Engineer: The target is an N-acetyltransferase domain-containing protein, or possibly one domain of it, and the binder is a nanobody.

Target sequence: MTEYKDSLAESFKAGVTTVRNDKFHRYELHVDGELAVISQFLDKPGHIDFIHTETKPQFNGQGLAKVLAHFALDDVVASGKRIIPHCPYIAAYLKKHEGYEQDVDWPAEMPVGEPDNE

Starting nanobody: QVQLQESGGGLVQPGGSLRLSCSASGSLSSMILVGWYRQALGKQRELVANISSGGSAFYIDSVKGRFTISRDNAKNMVYLQMNSLKPEDTAVYFCNAVKLAEDGFGPPKEYWGQGTQVTVSS

Here is the predicted structure of the unmutated complex.
């Protein structure tokens, strides 16, 4: 959290916050108090299974889902749980960003066009 | 409201096979994720395998290569083919399905079956 917070300070504007909502089973990003991005998960023994990430249309194109993914993945790792990326956005994020390799349990994917996926 | 009902459990010798079935009372095609969990006596319920609507399938290491999950959305069925069964696979097996809220921003809904017993006697 501390490392994440400091590295993103310049990309944040006043009013952008990230939070884990266990009641709704999701990570949330808010812009000026308005819910803008969610990453939904299932919390199981040993695993957090990311199932869906969505940005409200009026917030598209601002890189907000990337901010939330970074927060969410760091939080899961800090909790000592492993990540199952069924969510396409989280899966794509993990393929582009190093540092989570030993914390991810990859589902089997169809090797359509890009066979280097494990 | 979706109801899930498992079948196909039973007693089997080590090395044998069983096929578990899970019938969904609602449309399975609307489920973002379906799966199988198991709970051995005195242990926590653990994920065994799950499969997303996009066909992404996860298996825990202890069953990989022996178990195969599949979904047949047309029949509203989820299956778990269990081969090369071991005494360690003895547990109650539960079907699980997850549906997203219609607007995408509500909480996900999770549904469970009652469970079916699998016993692998050595």
């Amino acid at each position: 959290m501390t490392e994440y917070k400091d590295s993103l300070a310049e990309s944040f504007k006043a009013g952008v916050t990230t939070v884990r909502n266990d009641k709704f089973h999701r990570y949330e990003l808010h812009v000026d108090g308005e819910l803008a991005v969610i990453s939904q998960f299932l919390d199981k023994p040993g695993h957090i299974d990311f199932i869906h990430t969505e940005t409200k249309p009026q917030f598209n194109g601002q890189g907000l889902a990337k901010v939330l993914a970074h927060f969410a993945l760091d939080d899961v790792v800090a909790s000592g749980k492993r990540i199952i990326p069924h969510c396409p956005y989280i899966a794509a994020y993990l393929k582009k960003h190093e540092g989570y390799e030993q914390d991810v349990d990859w589902p089997a994917e169809m090797p359509v066009g890009e066979p280097d996926n494990e | 409201q979706v109801q899930l009902q498992e079948s196909g459990g039973g007693l089997v010798q080590p090395g044998g096979s069983l096929r578990l079935s899970c019938s969904a009372s609602g449309s399975l095609s609307s489920m973002i994720l379906v799966g199988w969990y198991r709970q051995a006596l005195g242990k926590q319920r653990e994920l065994v395998a799950n499969i997303s609507s996009g066909g992404s399938a996860f298996y825990i290491d202890s069953v990989k290569g022996r178990f195969t999950i599949s979904r047949d959305n047309a029949k509203n069925m989820v299956y778990l083919q269990m081969n090369s069964l071991k005494p360690e696979d003895t547990a109650v097996y539960f079907c699980n399905a997850v549906k997203l809220a219609e607007d995408g921003f509500g909480p996900p809904k999770e549904y469970w079956g009652q469970g079916t017993q699998v016993t692998v006697s050595s």

Where is the site?

Analyst: It spans target strands carrying Gln40, Leu42, Lys44, Asp49 and Ile51, plus loops carrying Phe24, His86 and Pro107. All structures and outcomes here are computed, and none is measured. Numbering runs sequentially along each chain, without an antibody scheme.

Engineer: The first trial is L33F, in CDR1, where leucine rests on the target's His86. What's the predicted binding verdict?

Analyst: Unfavorable: far weaker binding. No reliable bound structure emerges, perhaps because the rigid ring is too bulky for the space beside that histidine.

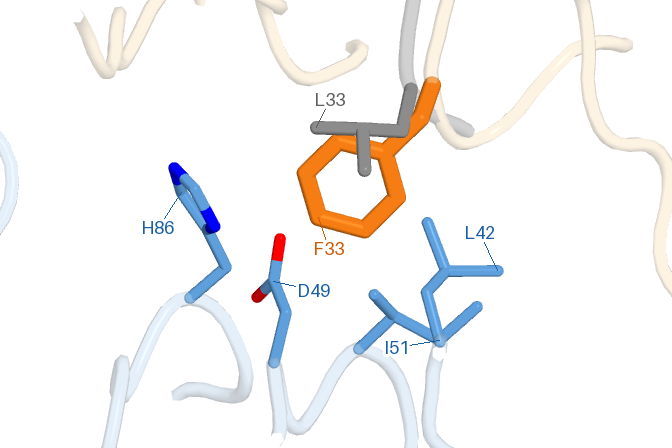
L33F near target Leu42, Asp49, Ile51 and His86, with the old side chain gray, the new one orange and target residues blue. Throughout, dashed lines are the polar contacts of just the one model drawn; the description keeps to bonds found in a majority of the models.

Engineer: Take P107Q, P108A and E110K together, in CDR3. Pro107 touches target Phe24, Pro108 touches target His25 and Ile51, and Glu110 forms a salt bridge with target Lys44. Is the set neutral for binding?

Analyst: No, it's predicted to be detrimental. Gln107 hydrogen-bonds to the target's Lys23 backbone, but Ala108 and Lys110 only graze the surface, and CDR2 loses some hold on target His86. The lost salt bridge and ring packing could both contribute. We keep the starting design as the baseline.

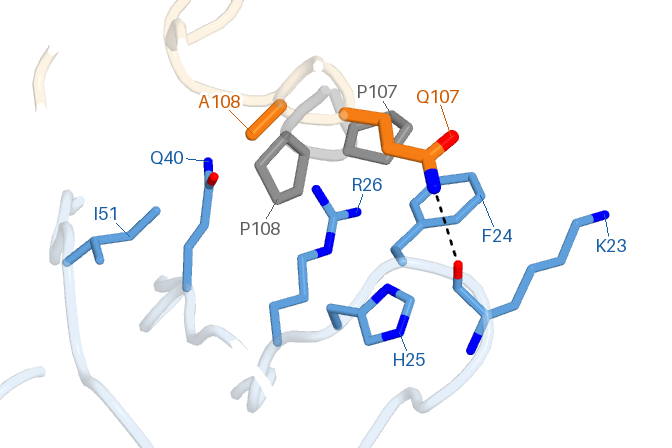
P107Q and P108A near target Lys23, Phe24, His25, Gln40 and Ile51.

Engineer: In CDR2, Phe58 lies against target Ile84, Asp105 and Pro107. Is the F58S variant a weaker or stronger partner?

Analyst: Weaker, it appears from the prediction. Serine only brushes that patch, and the binder's Ser56 loses a hydrogen bond to target His86. A small polar group probably covers this largely nonpolar spot poorly.

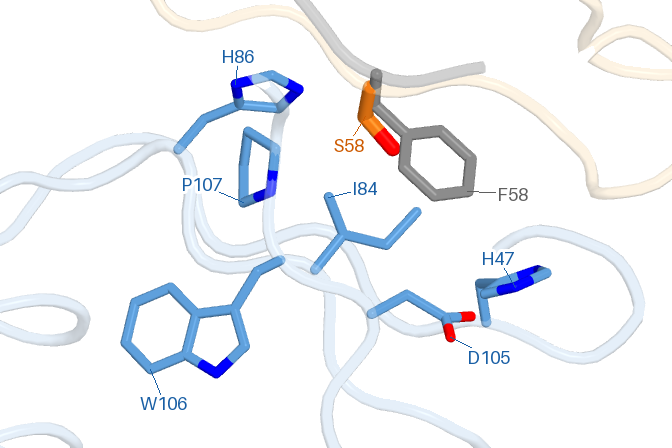
F58S near target Ile84, His86, Asp105 and Pro107.

Engineer: E110D changes the acid paired with target Lys44. Would that make a stronger or a weaker candidate?

Analyst: Weaker, the prediction suggests, with no dependable placement on the target. Aspartate keeps the charge but is one carbon shorter, so reach probably matters too.

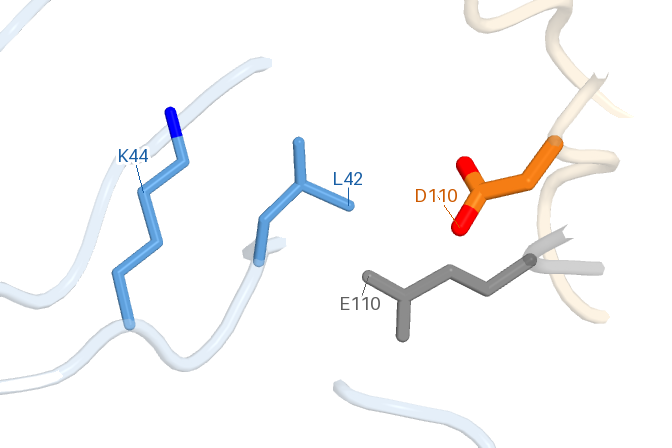
E110D near target Leu42 and Lys44.

Engineer: Ser56, in CDR2, hydrogen-bonds to target His86 and touches target Pro107. What's the verdict on S56Y?

Analyst: Favorable: stronger predicted binding, so this becomes the baseline. Tyrosine gives up the side-chain bond to His86 but keeps the backbone one, and lies against target Pro107 and Glu109. Covering more of that loop may outweigh the loss in this setting.

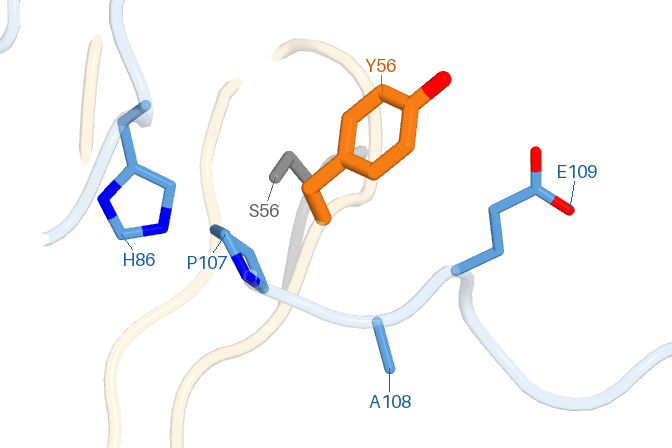
S56Y near target His86, Pro107, Ala108 and Glu109.

Engineer: Now N50L, G55R and A57L, all in CDR2. Asn50 hydrogen-bonds to target Asp49, while Gly55 and Ala57 pair backbone to backbone with target Met110 and Ala108. Is that a neutral change?

Analyst: No, predicted binding is far worse, and the complex is unresolved. Leucine cannot replace asparagine's hydrogen bond, and larger side chains may disturb the backbone pairing, but the effects can't be separated.

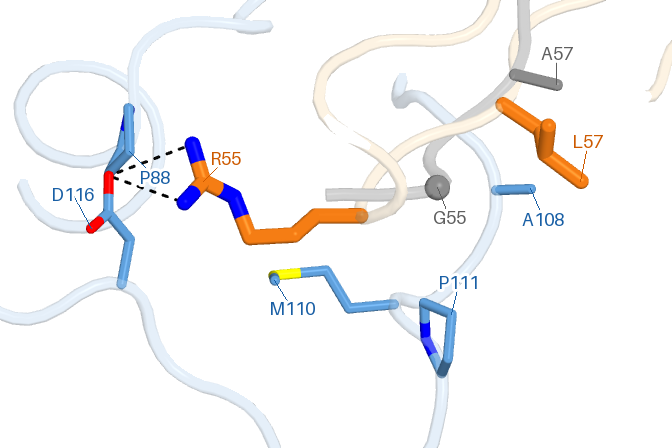
G55R and A57L near target Pro88, Ala108, Met110 and Pro111.

Engineer: CDR2's Ser52 sits against target His86. Is the S52M variant a weaker or stronger partner?

Analyst: It's predicted to be weaker. Methionine still touches the histidine, while the binder's Pro108 loses contact with target Ile51. The longer side chain may nudge the binder out of position.

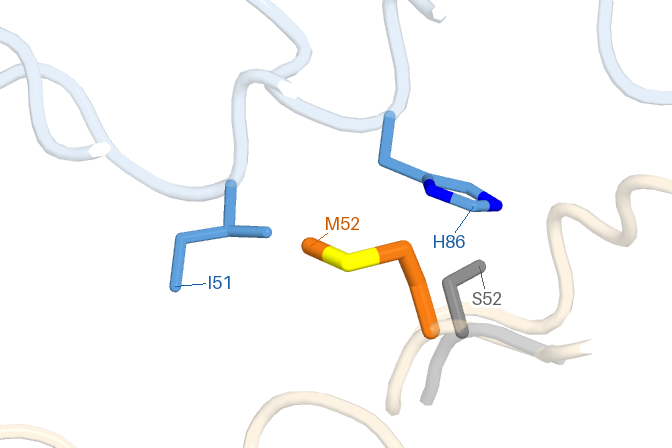
S52M near target Ile51 and His86.

Engineer: Consider Y56S, F58V and P108L. In the baseline, Tyr56 contacts target His86, Pro107 and Glu109, Phe58 touches target His47, Ile84 and Asp105, and Pro108 touches target Ile51. A stronger or a weaker candidate?

Analyst: Stronger, by the prediction, and all three swaps enter the baseline. Ser56 touches target Pro107, Val58 covers target Ile84 and Pro107, and Leu108 meets target Leu42. The binder's framework Gln44 and Leu47 reach target Pro45 and His47, and its Glu110 regains the salt bridge, though Ser52 and Gly55 lose their contacts. Valine's nonpolar branches may suit the patch better than serine did at 58, but no single swap can take the credit.

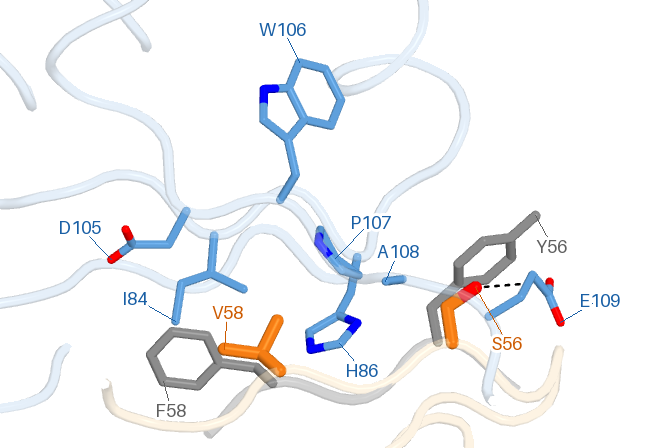
F58V and Y56S near target Ile84, His86, Asp105, Pro107 and Glu109.

Engineer: What's the verdict on F105Y, G106R and L108F in CDR3? Phe105 nestles among target Leu35, Ala36, Ile38 and Glu54 through Lys56, with its backbone bonded to target Arg26. Gly106's backbone bonds to target Gln40, and Leu108 touches target Leu42.

Analyst: Unfavorable: much weaker predicted binding, with no credible docked arrangement. Every swap adds bulk, so crowding is plausible, as is a poorly accommodated hydroxyl at 105.

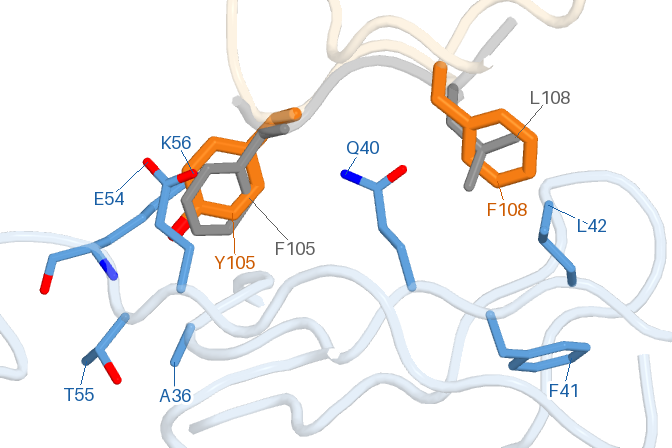
F105Y and L108F near target Ala36, Gln40, Leu42, Glu54 and Lys56.

Engineer: CDR3's Leu100 leans on target His52. Is L100F neutral?

Analyst: No, it's strongly detrimental in the prediction, which can't place the binder with confidence. Both residues are hydrophobic, so shape is the likelier problem: a flat ring may not fit where branched leucine does.

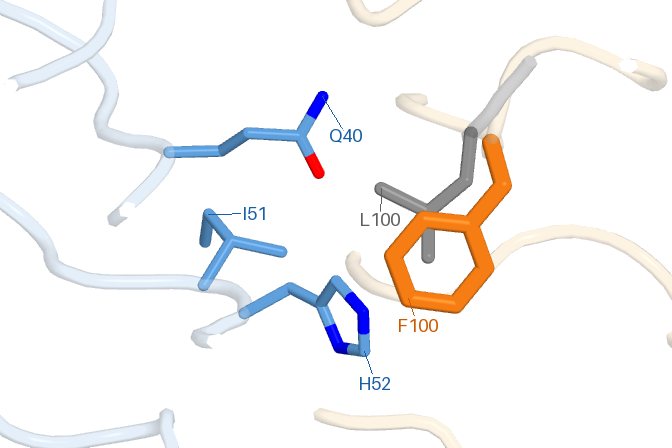
L100F near target Gln40, Ile51 and His52.

Engineer: Next come L33A, G54K and S56Y. Leu33 touches target His86, Gly54 in CDR2 has no lasting contact, and Ser56 touches target Pro107. A weaker or stronger partner?

Analyst: Far weaker, it appears, with no settled complex predicted. Tyrosine at 56 helped earlier, so suspicion falls on lost packing at 33 or lost glycine flexibility at 54, although the baseline has changed since then.

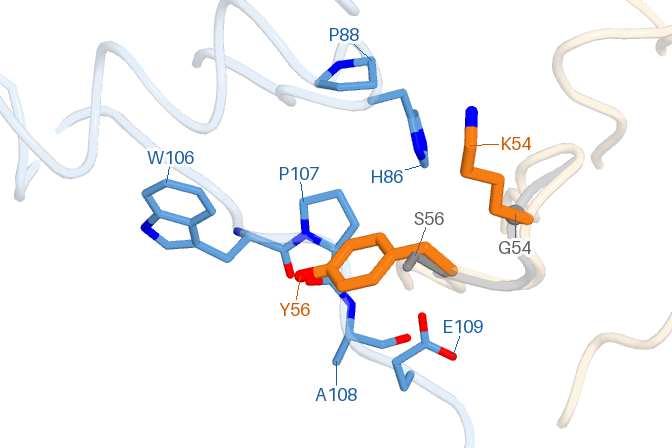
S56Y and G54K near target His86, Pro88, Pro107 and Glu109.

Engineer: Would N50T, L100F and F105Y make a stronger or a weaker candidate? Asn50 hydrogen-bonds to target Asp49 and His86, Leu100 touches target His52, and Phe105 fills the patch around target Leu35 and Ile38.

Analyst: A much weaker one is expected, and its position on the target is uncertain. L100F alone had a similar effect, so this says little about the other swaps.

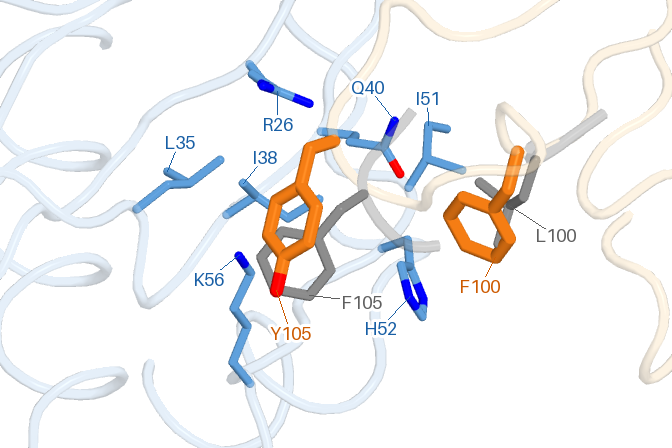
F105Y and L100F near target Leu35, Ile38, His52 and Lys56.

Engineer: The binder's Pro107 rests on target Phe24. What's the verdict on P107N?

Analyst: Unfavorable: far weaker predicted binding. The nanobody docks differently, with Asn107 hydrogen-bonded to target His70. Proline probably both stiffens CDR3 and offers a nonpolar face to the aromatic ring, and asparagine does neither well.

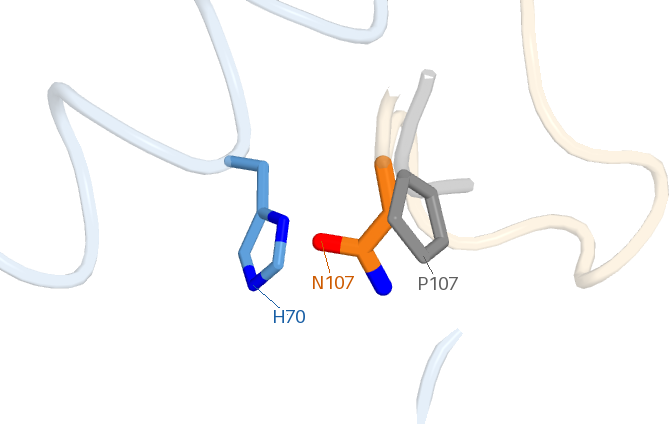
P107N with target His70.

Engineer: V98L, L100H and P107F change CDR3 residues that touch target Leu42, His52 and Phe24, respectively. Is the combination neutral?

Analyst: No, it's predicted to be very detrimental, and no trustworthy complex forms. Positions 100 and 107 have each proved sensitive alone, so either could be responsible. The effect of V98L remains unknown.

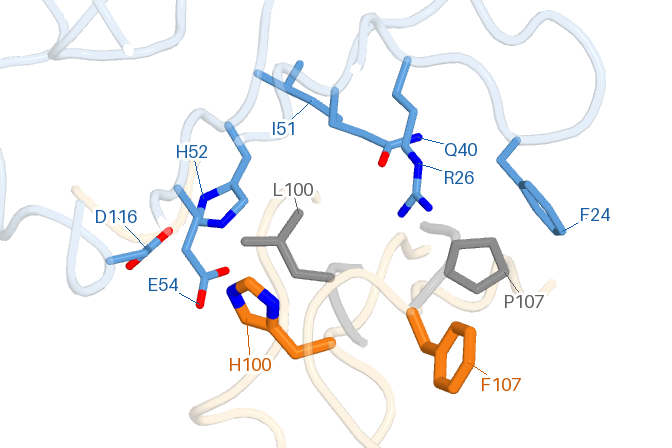
L100H and P107F near target Phe24, Arg26, Gln40 and His52.

Engineer: Ile32, in CDR1, touches target Ile51. Is the I32Y variant a weaker or stronger partner?

Analyst: Much weaker, according to the prediction. Yet tyrosine keeps that contact, packs against target His86 and hydrogen-bonds to its backbone, while the binder's Leu100 also reaches target Ile51. The contacts don't explain the drop.

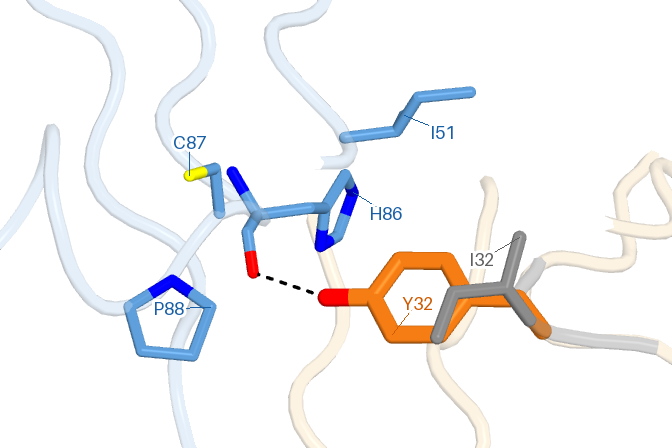
I32Y near target Ile51, His86, Cys87 and Pro88.

Engineer: Gly106 bonds through its backbone to target Gln40. Would G106E give a stronger or a weaker candidate?

Analyst: Stronger, it seems from the prediction, and it becomes the baseline. Glu106 keeps that bond, the binder's Gly104 and Leu108 add backbone bonds to Gln40, and Leu108 shifts its packing there from target Leu42. The glutamate side chain shows no steady contact, so it may work by favoring a loop shape that fits around Gln40.

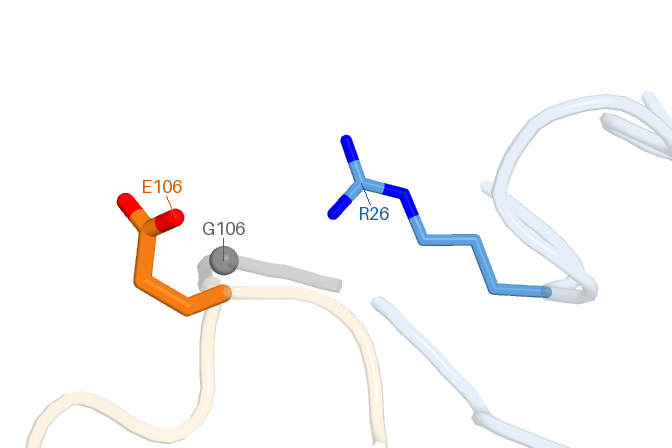
G106E with target Arg26.

Engineer: Ser56 now touches target Pro107 and hydrogen-bonds to the target's Glu109 backbone. What's the verdict on S56A?

Analyst: Indifferent: no real change in predicted binding, so the baseline keeps serine. Alanine retains the packing without the hydrogen bond, suggesting the hydroxyl contributes little.

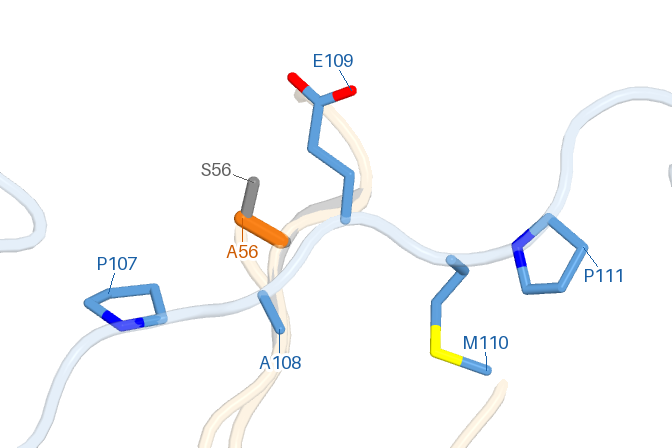
S56A near target Pro107, Ala108 and Glu109.

Engineer: Is P107Q neutral on its own? The binder's proline still lies against target Phe24.

Analyst: No, predicted binding falls sharply, with no convincing bound structure. As with asparagine, a flexible polar residue seems a poor substitute for proline's ring.

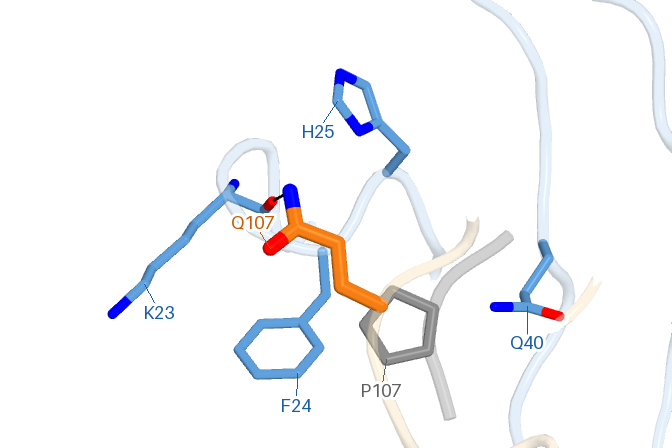
P107Q near target Lys23, Phe24, His25 and Gln40.

Engineer: Take S29Y, L33T and N50W. Ser29, in CDR1, has no consistent contact, Leu33 touches target His86, and Asn50 bonds to target Asp49 and His86. A weaker or stronger partner?

Analyst: Far weaker is the prediction, and the binder finds no clear resting place. Threonine offers less nonpolar surface and tryptophan probably overfills asparagine's spot, but neither is tested alone.

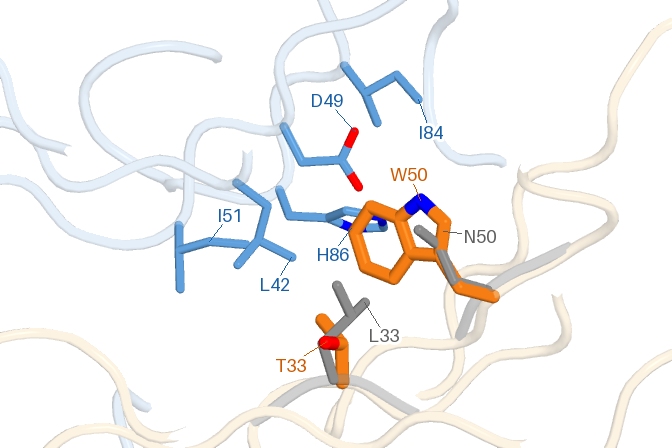
N50W and L33T near target Leu42, Asp49, Ile51, Ile84 and His86.

Engineer: Which design comes out best overall?

Analyst: The baseline carrying F58V, G106E and P108L, with position 56 back at serine. It is predicted to bind far better than the start, with a confidently modelled interface.

Final nanobody: QVQLQESGGGLVQPGGSLRLSCSASGSLSSMILVGWYRQALGKQRELVANISSGGSAVYIDSVKGRFTISRDNAKNMVYLQMNSLKPEDTAVYFCNAVKLAEDGFEPLKEYWGQGTQVTVSS

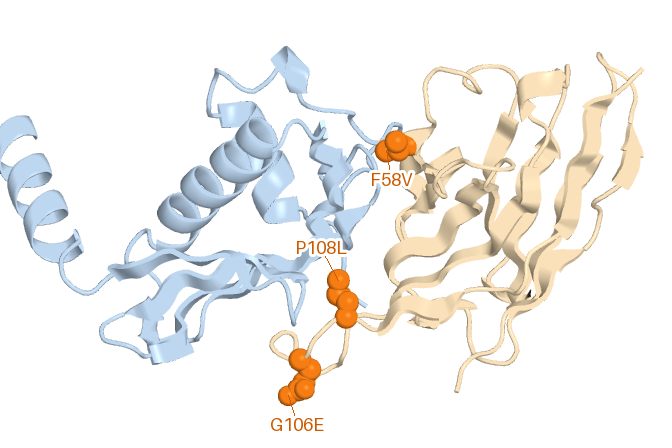
The whole final complex, with the target pale blue, the binder pale orange and side chains that differ from the start as orange spheres.

Engineer: So what does this target want from a binder?

Analyst: The predictions favor a CDR3 whose backbone gathers around target Gln40, helped by glutamate at binder position 106. They favor proline at 107 against target Phe24, leucine at 100 against target His52, and an acid at 110 long enough to reach target Lys44. Phe105 makes broad contact around target Leu35 and Ile38, though it is never changed alone.

Around target His86, they favor the binder's Leu33, a small residue at 52, and Asn50, which also bonds to target Asp49; the evidence for Asn50 comes only from combined swaps. Position 58 seems to need a nonpolar side chain for target Ile84, and Val58 and Leu108 are favored as part of a set. Position 56 is more forgiving, accepting serine, alanine or, in one setting, tyrosine.

The predictions argue against aromatic rings at binder positions 32, 33 and 100, serine at 58, polar amides at 107, and a shorter acid at 110. Here, fit and loop shape appear to matter more than added bulk or extra contacts.